Mutating an antibody Fv against a Desulfurobacterium thioredoxin domain-containing protein

The starting design is an antibody Fv, made of VH and VL: VH: QVQLVQSGAEVKETGESLNISCKVSGNSFTRYWISWVRQMPGNGLEWMGRILPAASATNYRPSFQGHVTISADKSTSTAYLQWRSLKASDTAMYYCARLRNEGGFGNFLDNALAIWGQGTMVTVSS VL: EIVMTQSPLTLPVTPGAPASISCRSSQSSRIGNGNIFVDWYLQKPGQSPQLLIYLTDDRFSGVPDRFSGSGSGTDFTLKISRVEAEDVGVYYCMQSGPISDFGQGTRLEIK

Its target is a thioredoxin domain-containing protein from Desulfurobacterium, possibly a single domain of it: MKRKIAISLFLAAAFIGGCGQNKTVSQKKPAVQKDSQESKKPKCAVGYNFELTTVNGKKIKLSDFKGKVVVLQFFGTFCPTCRREIPVLNKLYEEYGGKVVVIGMNTDYEGNPPPALKQFVKEEGIKYPVVVTDQKTWMNYPGYFTGSDIIPQTFFIDKNGDVCYYGVGFAPGDEARYKAAIDKLLHG

Predicted complex (target, then binder):
């Protein structure tokens, strides 16, 4: 994320005579306000090192995945948008030769994953690990980074465990954005 | 080129409702956070809150929670700031502003307000 | 909630001289790395605010290179290496978090 104005300080004047009288500014700015962000490394923040149990009984920590890019999806079992994202996350999990880990962070349940969640994983064809989120993990990801309680939320964590990108919701075109983010994090 | 065009100045009385608008031209509206910023006469800038239209996700500064409503109409690419009941202390200039990058996906630390509307002056008399 | 405090509130500067504006946050990041990031804005008389610096030290497109940002932890600085008449206005810092507010502003004046 990055932020706000400067520039060639372009505002100064409204100038419209004739019939286009409602335009006020802009002529002053000779340079494009476009930044060159695509080539810069993102600034990232330390990711909270959760310790949670998968539906298969395995304890995992974020730190277990140092050296890999990690994608966290916070989701609910009754969330249609979350379910539409699953095929994309399955592809991301599979197509990078083990360099990318996806983890589903369930928000419906508490404590250890119940059999119902394991059944959901099977029925939806989820190919990546799924855990139950606790309150501390929620507060350190959606609560801290977005301030939004909407799901899904997706977090992109670099090889050092630092959170660099996020997504809120899921929309057409996000697969390409996710791949671009992952590619940047794999090569940085 | 993206422009944010705000509705015109308003003169109102306390207790009246008000809805001011911010129309976003150019790129996709729905995938960018749109913020509202207040500037009371003779004072500095105050961030009020924001909306991500694609997800209908909102954040409010706590002091504004419950006093204003931020909403969006995706079909017209327009964000709104609404009051149910204006107070004299609502007299201010109001700006809308868009983030540099898409809010539906992007770097979460980059919340910079890069593109600003021209402002809407709201005057509330008691 | 993080409060951003600027100093000085008024900064008279001789043309061509350097200027420095300080911004301090009330606390560092709560997730253990101690890092926050700030953005800097200029509001010239009668104009909408405009972005100068984002993510503490990244200059926005078209901003003259006499503007620079720096800082870490809770202390952040905007510097102007040689102040020009067009730099007059009120400068604001703002934390780059999802819920944030502006500092109170620093009015830069030419003497």
């Amino acid at each position: 994320m990055k932020r706000k104005i400067a520039i060639s300080l372009f505002l100064a004047a409204a100038f419209i005579g004739g019939c286009g009288q409602n335009k006020t500014v802009s002529q002053k700015k000779p340079a494009v306000q476009k930044d060159s962000q695509e080539s810069k490394k993102p600034k990232c923040a330390v990711g909270y090192n959760f310790e949670l149990t998968t539906v298969n009984g395995k304890k995992i920590k974020l730190s277990d995945f140092k050296g890999k890019v990690v994608v966290l999806q916070f989701f609910g079992t009754f969330c249609p948008t979350c379910r539409r994202e699953i095929p994309v996350l399955n592809k991301l999990y599979e197509e990078y030769g083990g360099k990318v880990v996806v983890i589903g962070m369930n928000t419906d349940y508490e404590g250890n994953p119940p059999p119902a969640l394991k059944q959901f994983v099977k029925e939806e064809g989820i190919k990546y690990p799924v855990v139950v989120t606790d309150q501390k993990t929620w507060m350190n990801y959606p609560g801290y980074f977005t301030g939004s309680d909407i799901i899904p939320q997706t977090f992109f964590i670099d090889k050092n465990g630092d959170v660099c990108y996020y997504g809120v919701g899921f929309a057409p075109g996000d697969e390409a954005r996710y791949k671009a983010a992952i590619d940047k994090l794999l090569h940085g | 080129q993206v422009q944010l065009v705000q509705s015109g100045a308003e003169v109102k009385e306390t207790g009246e409702s008000l809805n001011i608008s911010c129309k976003v031209s150019g790129n996709s509206f729905t995938r960018y956070w749109i913020s509202w910023v207040r500037q009371m006469p003779g004072n500095g800038l105050e961030w009020m809150g924001r909306i991500l239209p694609a997800a209908s996700a909102t954040n409010y500064r706590p002091s504004f929670q419950g006093h204003v409503t931020i909403s969006a109409d995706k079909s017209t690419s327009t964000a709104y700031l609404q009051w149910r009941s204006l107070k004299a202390s609502d007299t201010a200039m109001y700006y809308c502003a868009r983030l540099r990058n898409e809010g539906g996906f992007g770097n979460f630390l980059d919340n910079a307000l890069a593109i600003w509307g021209q402002g809407t002056m709201v005057t509330v008399s008691s | 909630e993080i409060v951003m405090t600027q100093s000085p509130l008024t900064l008279p500067v001789t043309p061509g001289a350097p200027a420095s504006i300080s911004c301090r946050s009330s606390q560092s990041s709560r997730i253990g790395n101690g890092n926050i990031f700030v953005d800097w804005y200029l509001q010239k008389p009668g104009q909408s605010p405009q972005l100068l610096i984002y993510l503490t030290d990244d200059r926005f497109s078209g901003v003259p290179d006499r503007f620079s940002g720096s800082g870490s932890g809770t202390d952040f600085t905007l510097k102007i290496s040689r102040v020009e008449a067009e730099d007059v206005g009120v400068y604001y810092c703002m934390q780059s978090g999802p819920i944030s507010d502006f500092g109170q502003g620093t009015r830069l004046e030419i003497k």

All structures and binding effects here, however plausible, are computed and not measured. Numbering runs sequentially along each chain. Binder residues carry VH or VL, and unprefixed residues belong to the target.

CDR-H3 lies along the target strand from V163 to V168, making backbone hydrogen bonds and setting VH F105 and VH F108 against largely hydrophobic surfaces. CDR-H2 meets T146, G147 and V168, while CDR-L1 and CDR-L3 cover Y144 to T146. Salt bridges link VH R31 to D174, VH E102 to R177, and VL D57 and VL D58 to K43. Each design is built on and compared with the best so far, called the template.

Problem: VL S96, in CDR-L3, has no lasting contact with the target. What does VL S96N do?

Solution: The calculation is indifferent, and the template stays. Asparagine finds no partner either, so the exchange probably matters little to the interface.

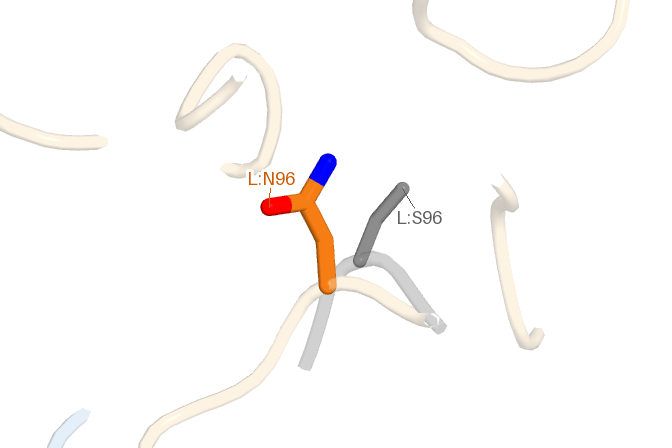
VL S96N is shown with the old binder overlaid on the new pose, the old side chain gray and the new orange; target residues, blue in close-ups, are too distant to appear. Here and below, any dashes link polar atoms that lie close in one sampled model; some don't hold up in repeat predictions, and the text doesn't count them.

Problem: VH F108, in CDR-H3, rests against A45, F145, V163, C164 and Y166. How does VH F108V fare?

Solution: It is strongly favored by the calculation and becomes the template. Valine gives up A45 but keeps the other neighbors, adds Y165 and forms a backbone hydrogen bond with C164. The smaller, strand-friendly side chain probably lets the main chains draw close enough to pair. As the pose adjusts, VL R30 replaces VL S29 as a partner of Y144.

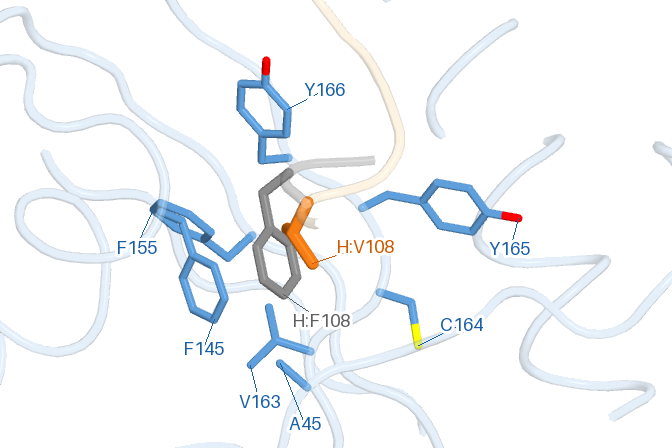
VH F108V is shown with A45, F145, F155 and V163 to Y166.

Problem: VH A57, in CDR-H2, touches I150, and VL I31, in CDR-L1, leans on Y144. What comes of VH A57L/VL I31S?

Solution: The calculation disfavors the pair. Leucine keeps I150 and adds S148, but serine lets go of Y144, and VL P98 loses T146. The lost hydrophobic cover may outweigh the gain, though the mutations' effects cannot be separated.

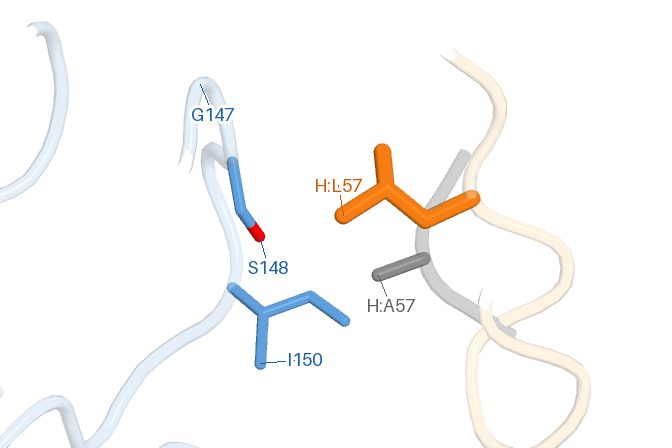
VH A57L is shown with G147, S148 and I150.

Problem: VL S61, in CDR-L2, does not consistently reach the target. How is VL S61G judged?

Solution: It comes out about level and is not kept. Glycine also stays clear of the target, which likely explains the result.

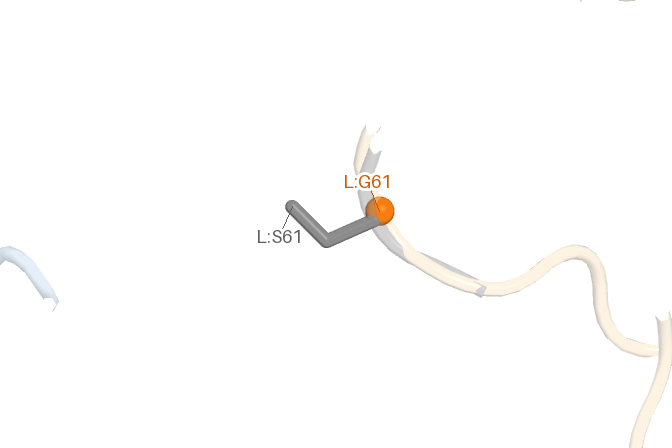
VL S61G is shown with the old binder overlaid on the new pose and no target residue in range.

Problem: VH V108 sits against F145 and V163 to Y166, pairing its backbone with C164. What happens with VH V108I?

Solution: This design is disfavored, so valine stays. Isoleucine preserves those interactions and even reaches F155, so lost contacts are no explanation. Since valine also outdoes phenylalanine, the site may accommodate extra bulk poorly.

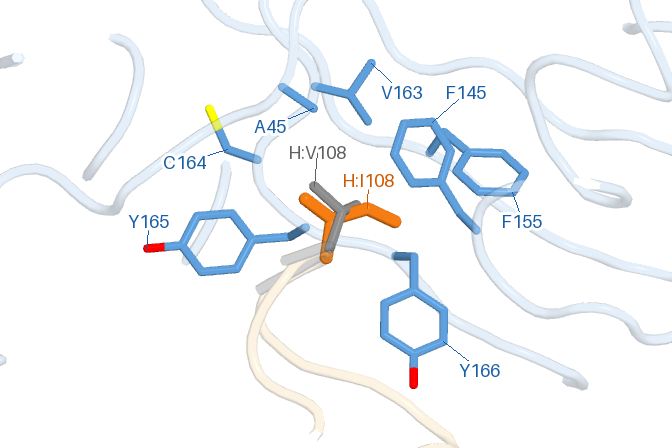
VH V108I is shown with A45, F145, F155 and V163 to Y166.

Problem: VH L52, in CDR-H2, lies against V168. What is the effect of VH L52T?

Solution: Threonine is disfavored by the calculation. It leaves V168 and only grazes S148. VH A57 also parts from I150, VH F105 from A181, and VH E102 from its salt-bridge partner R177. Leucine's longer nonpolar side chain seems to steady the wider pose.

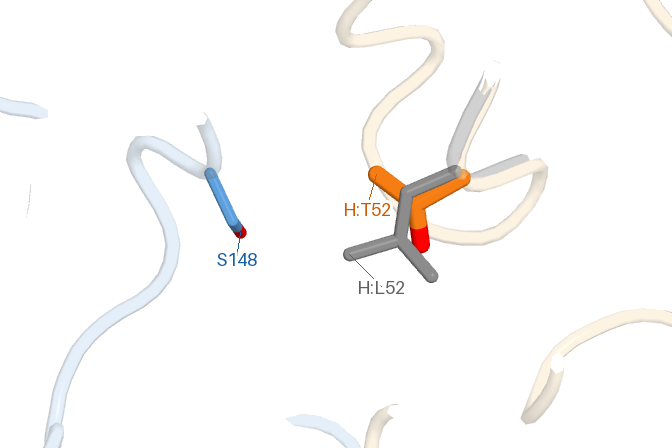
VH L52T is shown with S148, the old binder overlaid on the new pose.

Problem: VH R31, in CDR-H1, pairs with D174 but lies near the similarly charged R177. VL G32, in CDR-L1, brushes V46. How does VH R31Y/VL G32I compare?

Solution: The calculation disfavors it. Tyrosine settles against A171 and P172, and isoleucine meets Y144 while VL R30 loses its contact there. Either the missing salt bridge or the rearrangement at Y144 could be responsible.

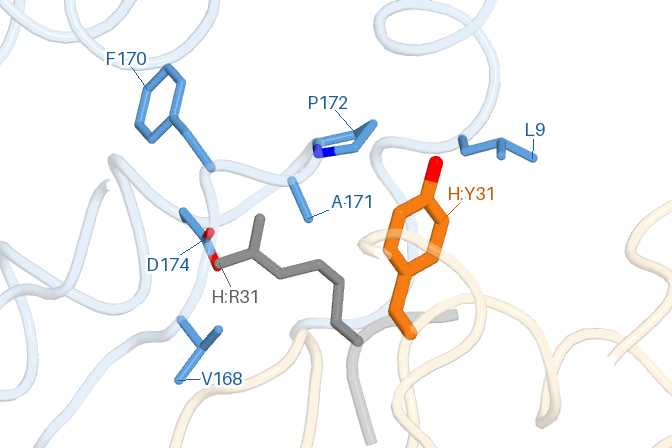
VH R31Y is shown with L9, V168, F170, A171, P172 and D174.

Problem: VL D57, in CDR-L2, forms a salt bridge with K43. What follows from VL D57S?

Solution: The computed standing hardly moves, and the template is retained. Serine hydrogen-bonds to K43, suggesting that a neutral polar partner can stand in for this charge.

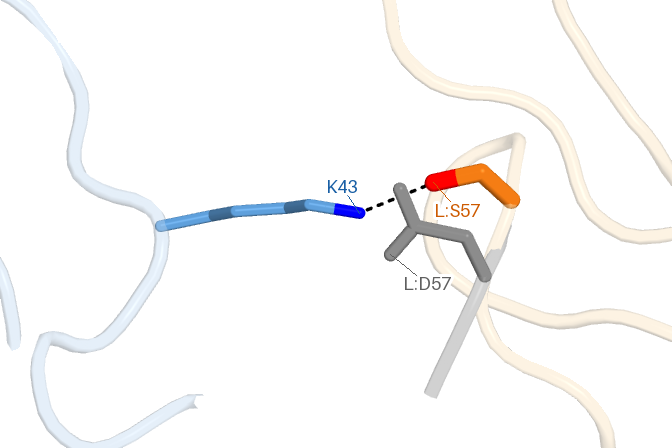
VL D57S is shown with K43.

Problem: VL S61 has no regular partner on the target. What does VL S61L bring?

Solution: It is neither favored nor disfavored, and serine stays. Leucine reaches I5 and Q33, while VH R100 and VL Y54 make polar contacts with D35. These additions near the target's N-terminus apparently count for little.

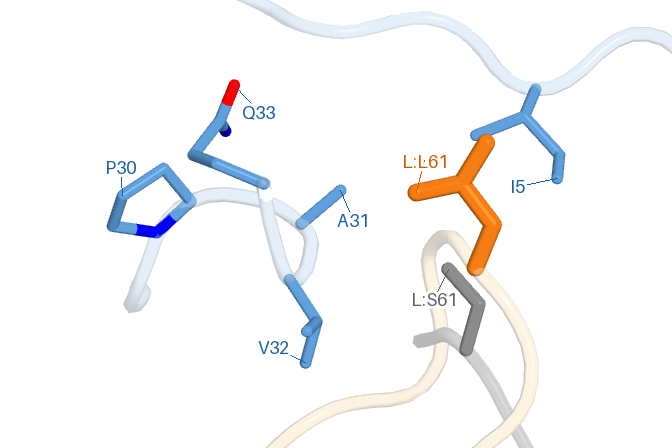
VL S61L is shown with I5 and P30 to Q33.

Problem: VL G32 makes only glancing contact with V46. Where does VL G32F land?

Solution: It roughly ties with the template and is not carried forward. The ring lies against Y144, as isoleucine did earlier. This tolerance of bulk hints that VH R31Y was the costly half of that pair, but phenylalanine is not isoleucine, so the matter stays open.

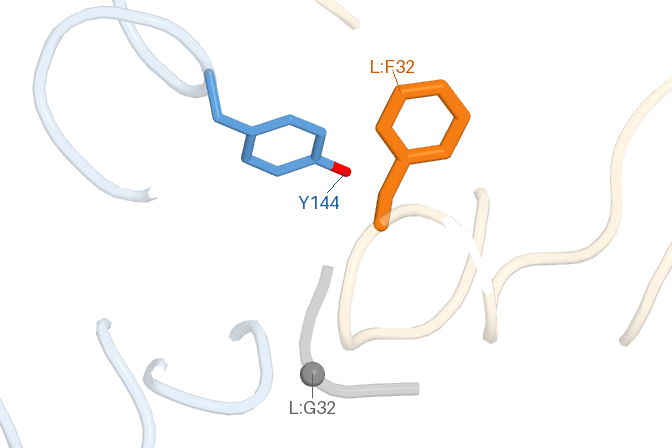
VL G32F is shown with Y144, the old binder overlaid on the new pose.

Problem: VH A55, in CDR-H2, just reaches I150, and VH G106, in CDR-H3, pairs its backbone with Y166. What does VH A55Y/G106I yield?

Solution: The calculation shows no clear preference, so neither mutation is kept. Tyrosine spreads over I150, V168 and G169. Isoleucine retains the backbone bond and adds side-chain contact with Y166. The mutations may each be neutral, or they may offset one another.

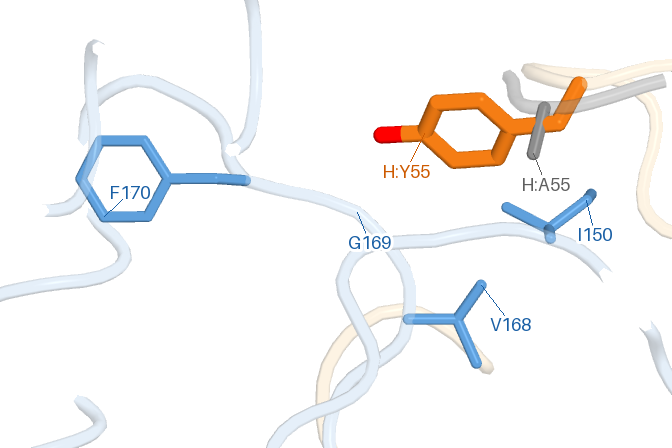
VH A55Y is shown with I150, V168, G169 and F170.

Problem: VH A55 still only skims I150. How does VH A55V turn out?

Solution: Favored by the calculation, it joins VH F108V in the template. Valine sits firmly against I150, probably filling a small hydrophobic gap. Tyrosine was tried only alongside another mutation, so the size limit here is unknown.

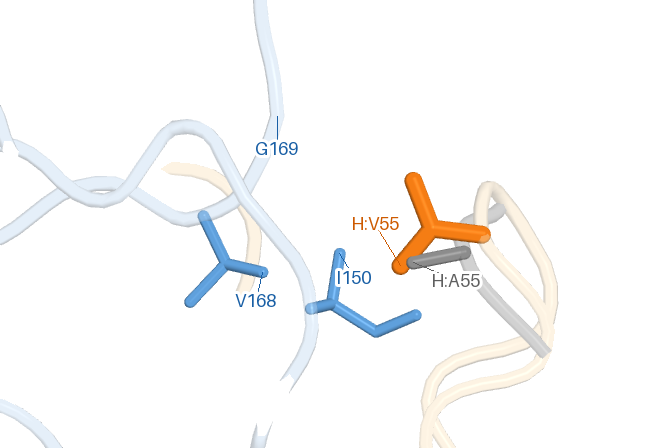
VH A55V is shown with I150, V168 and G169.

Problem: VH G103, in CDR-H3, lightly touches Y166 and V168. What results from VH G103L?

Solution: The mutation is disfavored. Leucine gains closer contact with V168, but VH G104 and VH N107 lose their hydrogen bonds to the backbones of V168 and C164, respectively, and VH F105 leaves F156. Glycine's small size or flexibility likely helps the loop follow the strand.

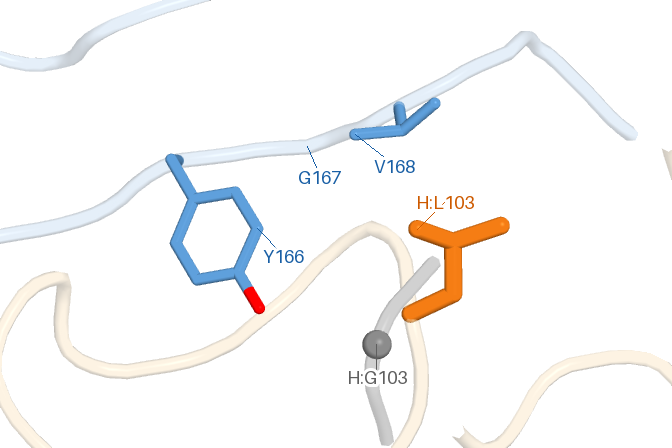
VH G103L is shown with Y166, G167 and V168.

Problem: VH N107, in CDR-H3, hydrogen-bonds to the backbones of K43 and C164. VL N35, in CDR-L1, has no persistent target contact. How does VH N107G/VL N35K fare?

Solution: The calculation favors the pair, and both enter the template. Glycine only brushes P42, C164 and Y165, and lysine grazes Y144. The loop resettles: VH G104 switches its backbone pairing from V168 to Y166, replacing VH G106 there, and VH F105 trades Y165 for G167. Added flexibility may allow a better fit, but neither mutation can be credited alone.

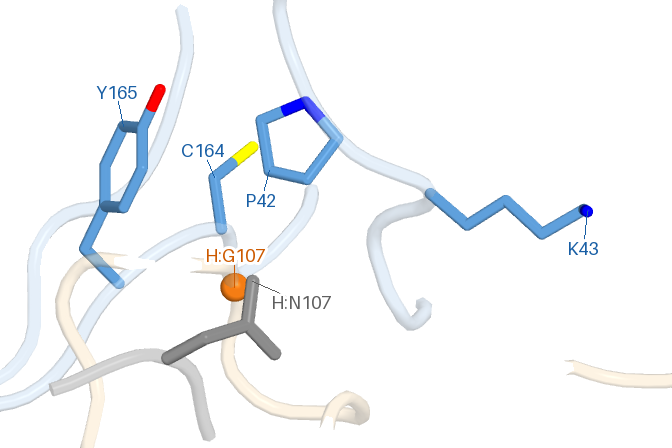
VH N107G is shown with P42, K43, C164 and Y165.

The best design overall carries VH A55V/N107G/F108V and VL N35K. It is strongly favored over the start, and its interface is predicted with confidence.

Its sequence is: VH: QVQLVQSGAEVKETGESLNISCKVSGNSFTRYWISWVRQMPGNGLEWMGRILPAVSATNYRPSFQGHVTISADKSTSTAYLQWRSLKASDTAMYYCARLRNEGGFGGVLDNALAIWGQGTMVTVSS VL: EIVMTQSPLTLPVTPGAPASISCRSSQSSRIGNGKIFVDWYLQKPGQSPQLLIYLTDDRFSGVPDRFSGSGSGTDFTLKISRVEAEDVGVYYCMQSGPISDFGQGTRLEIK

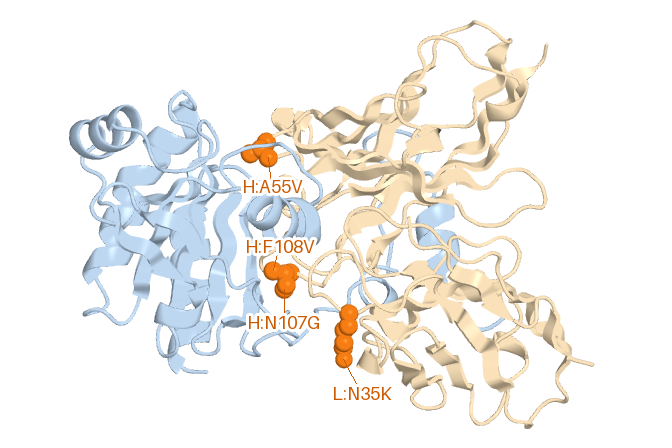
The whole final complex is shown with the target pale blue, the binder pale orange and the side chains that differ from the start as orange spheres.

What, then, does this target want from a binder? The predictions favor a CDR-H3 that pairs its backbone with C164 and Y166. Compact valine suits VH position 108 better than isoleucine or phenylalanine, and glycine suits VH position 103. Glycine at VH position 107 is favored together with VL N35K. The aromatic VH F105, never varied, stays lodged among F156, Y166, R177 and Y178.

Beside the strand, the predictions favor nonpolar cover for V168 and I150, supplied by VH L52 and VH V55. The best design also keeps complementary charges facing D174, R177 and K43, although serine is tolerated at VL position 57. The calculation argues against leucine at VH position 103, a short polar residue like threonine at VH position 52, and the paired mutations that remove VH R31 or VL I31. Extra peripheral contact from VL positions 32 and 61 brings no predicted gain.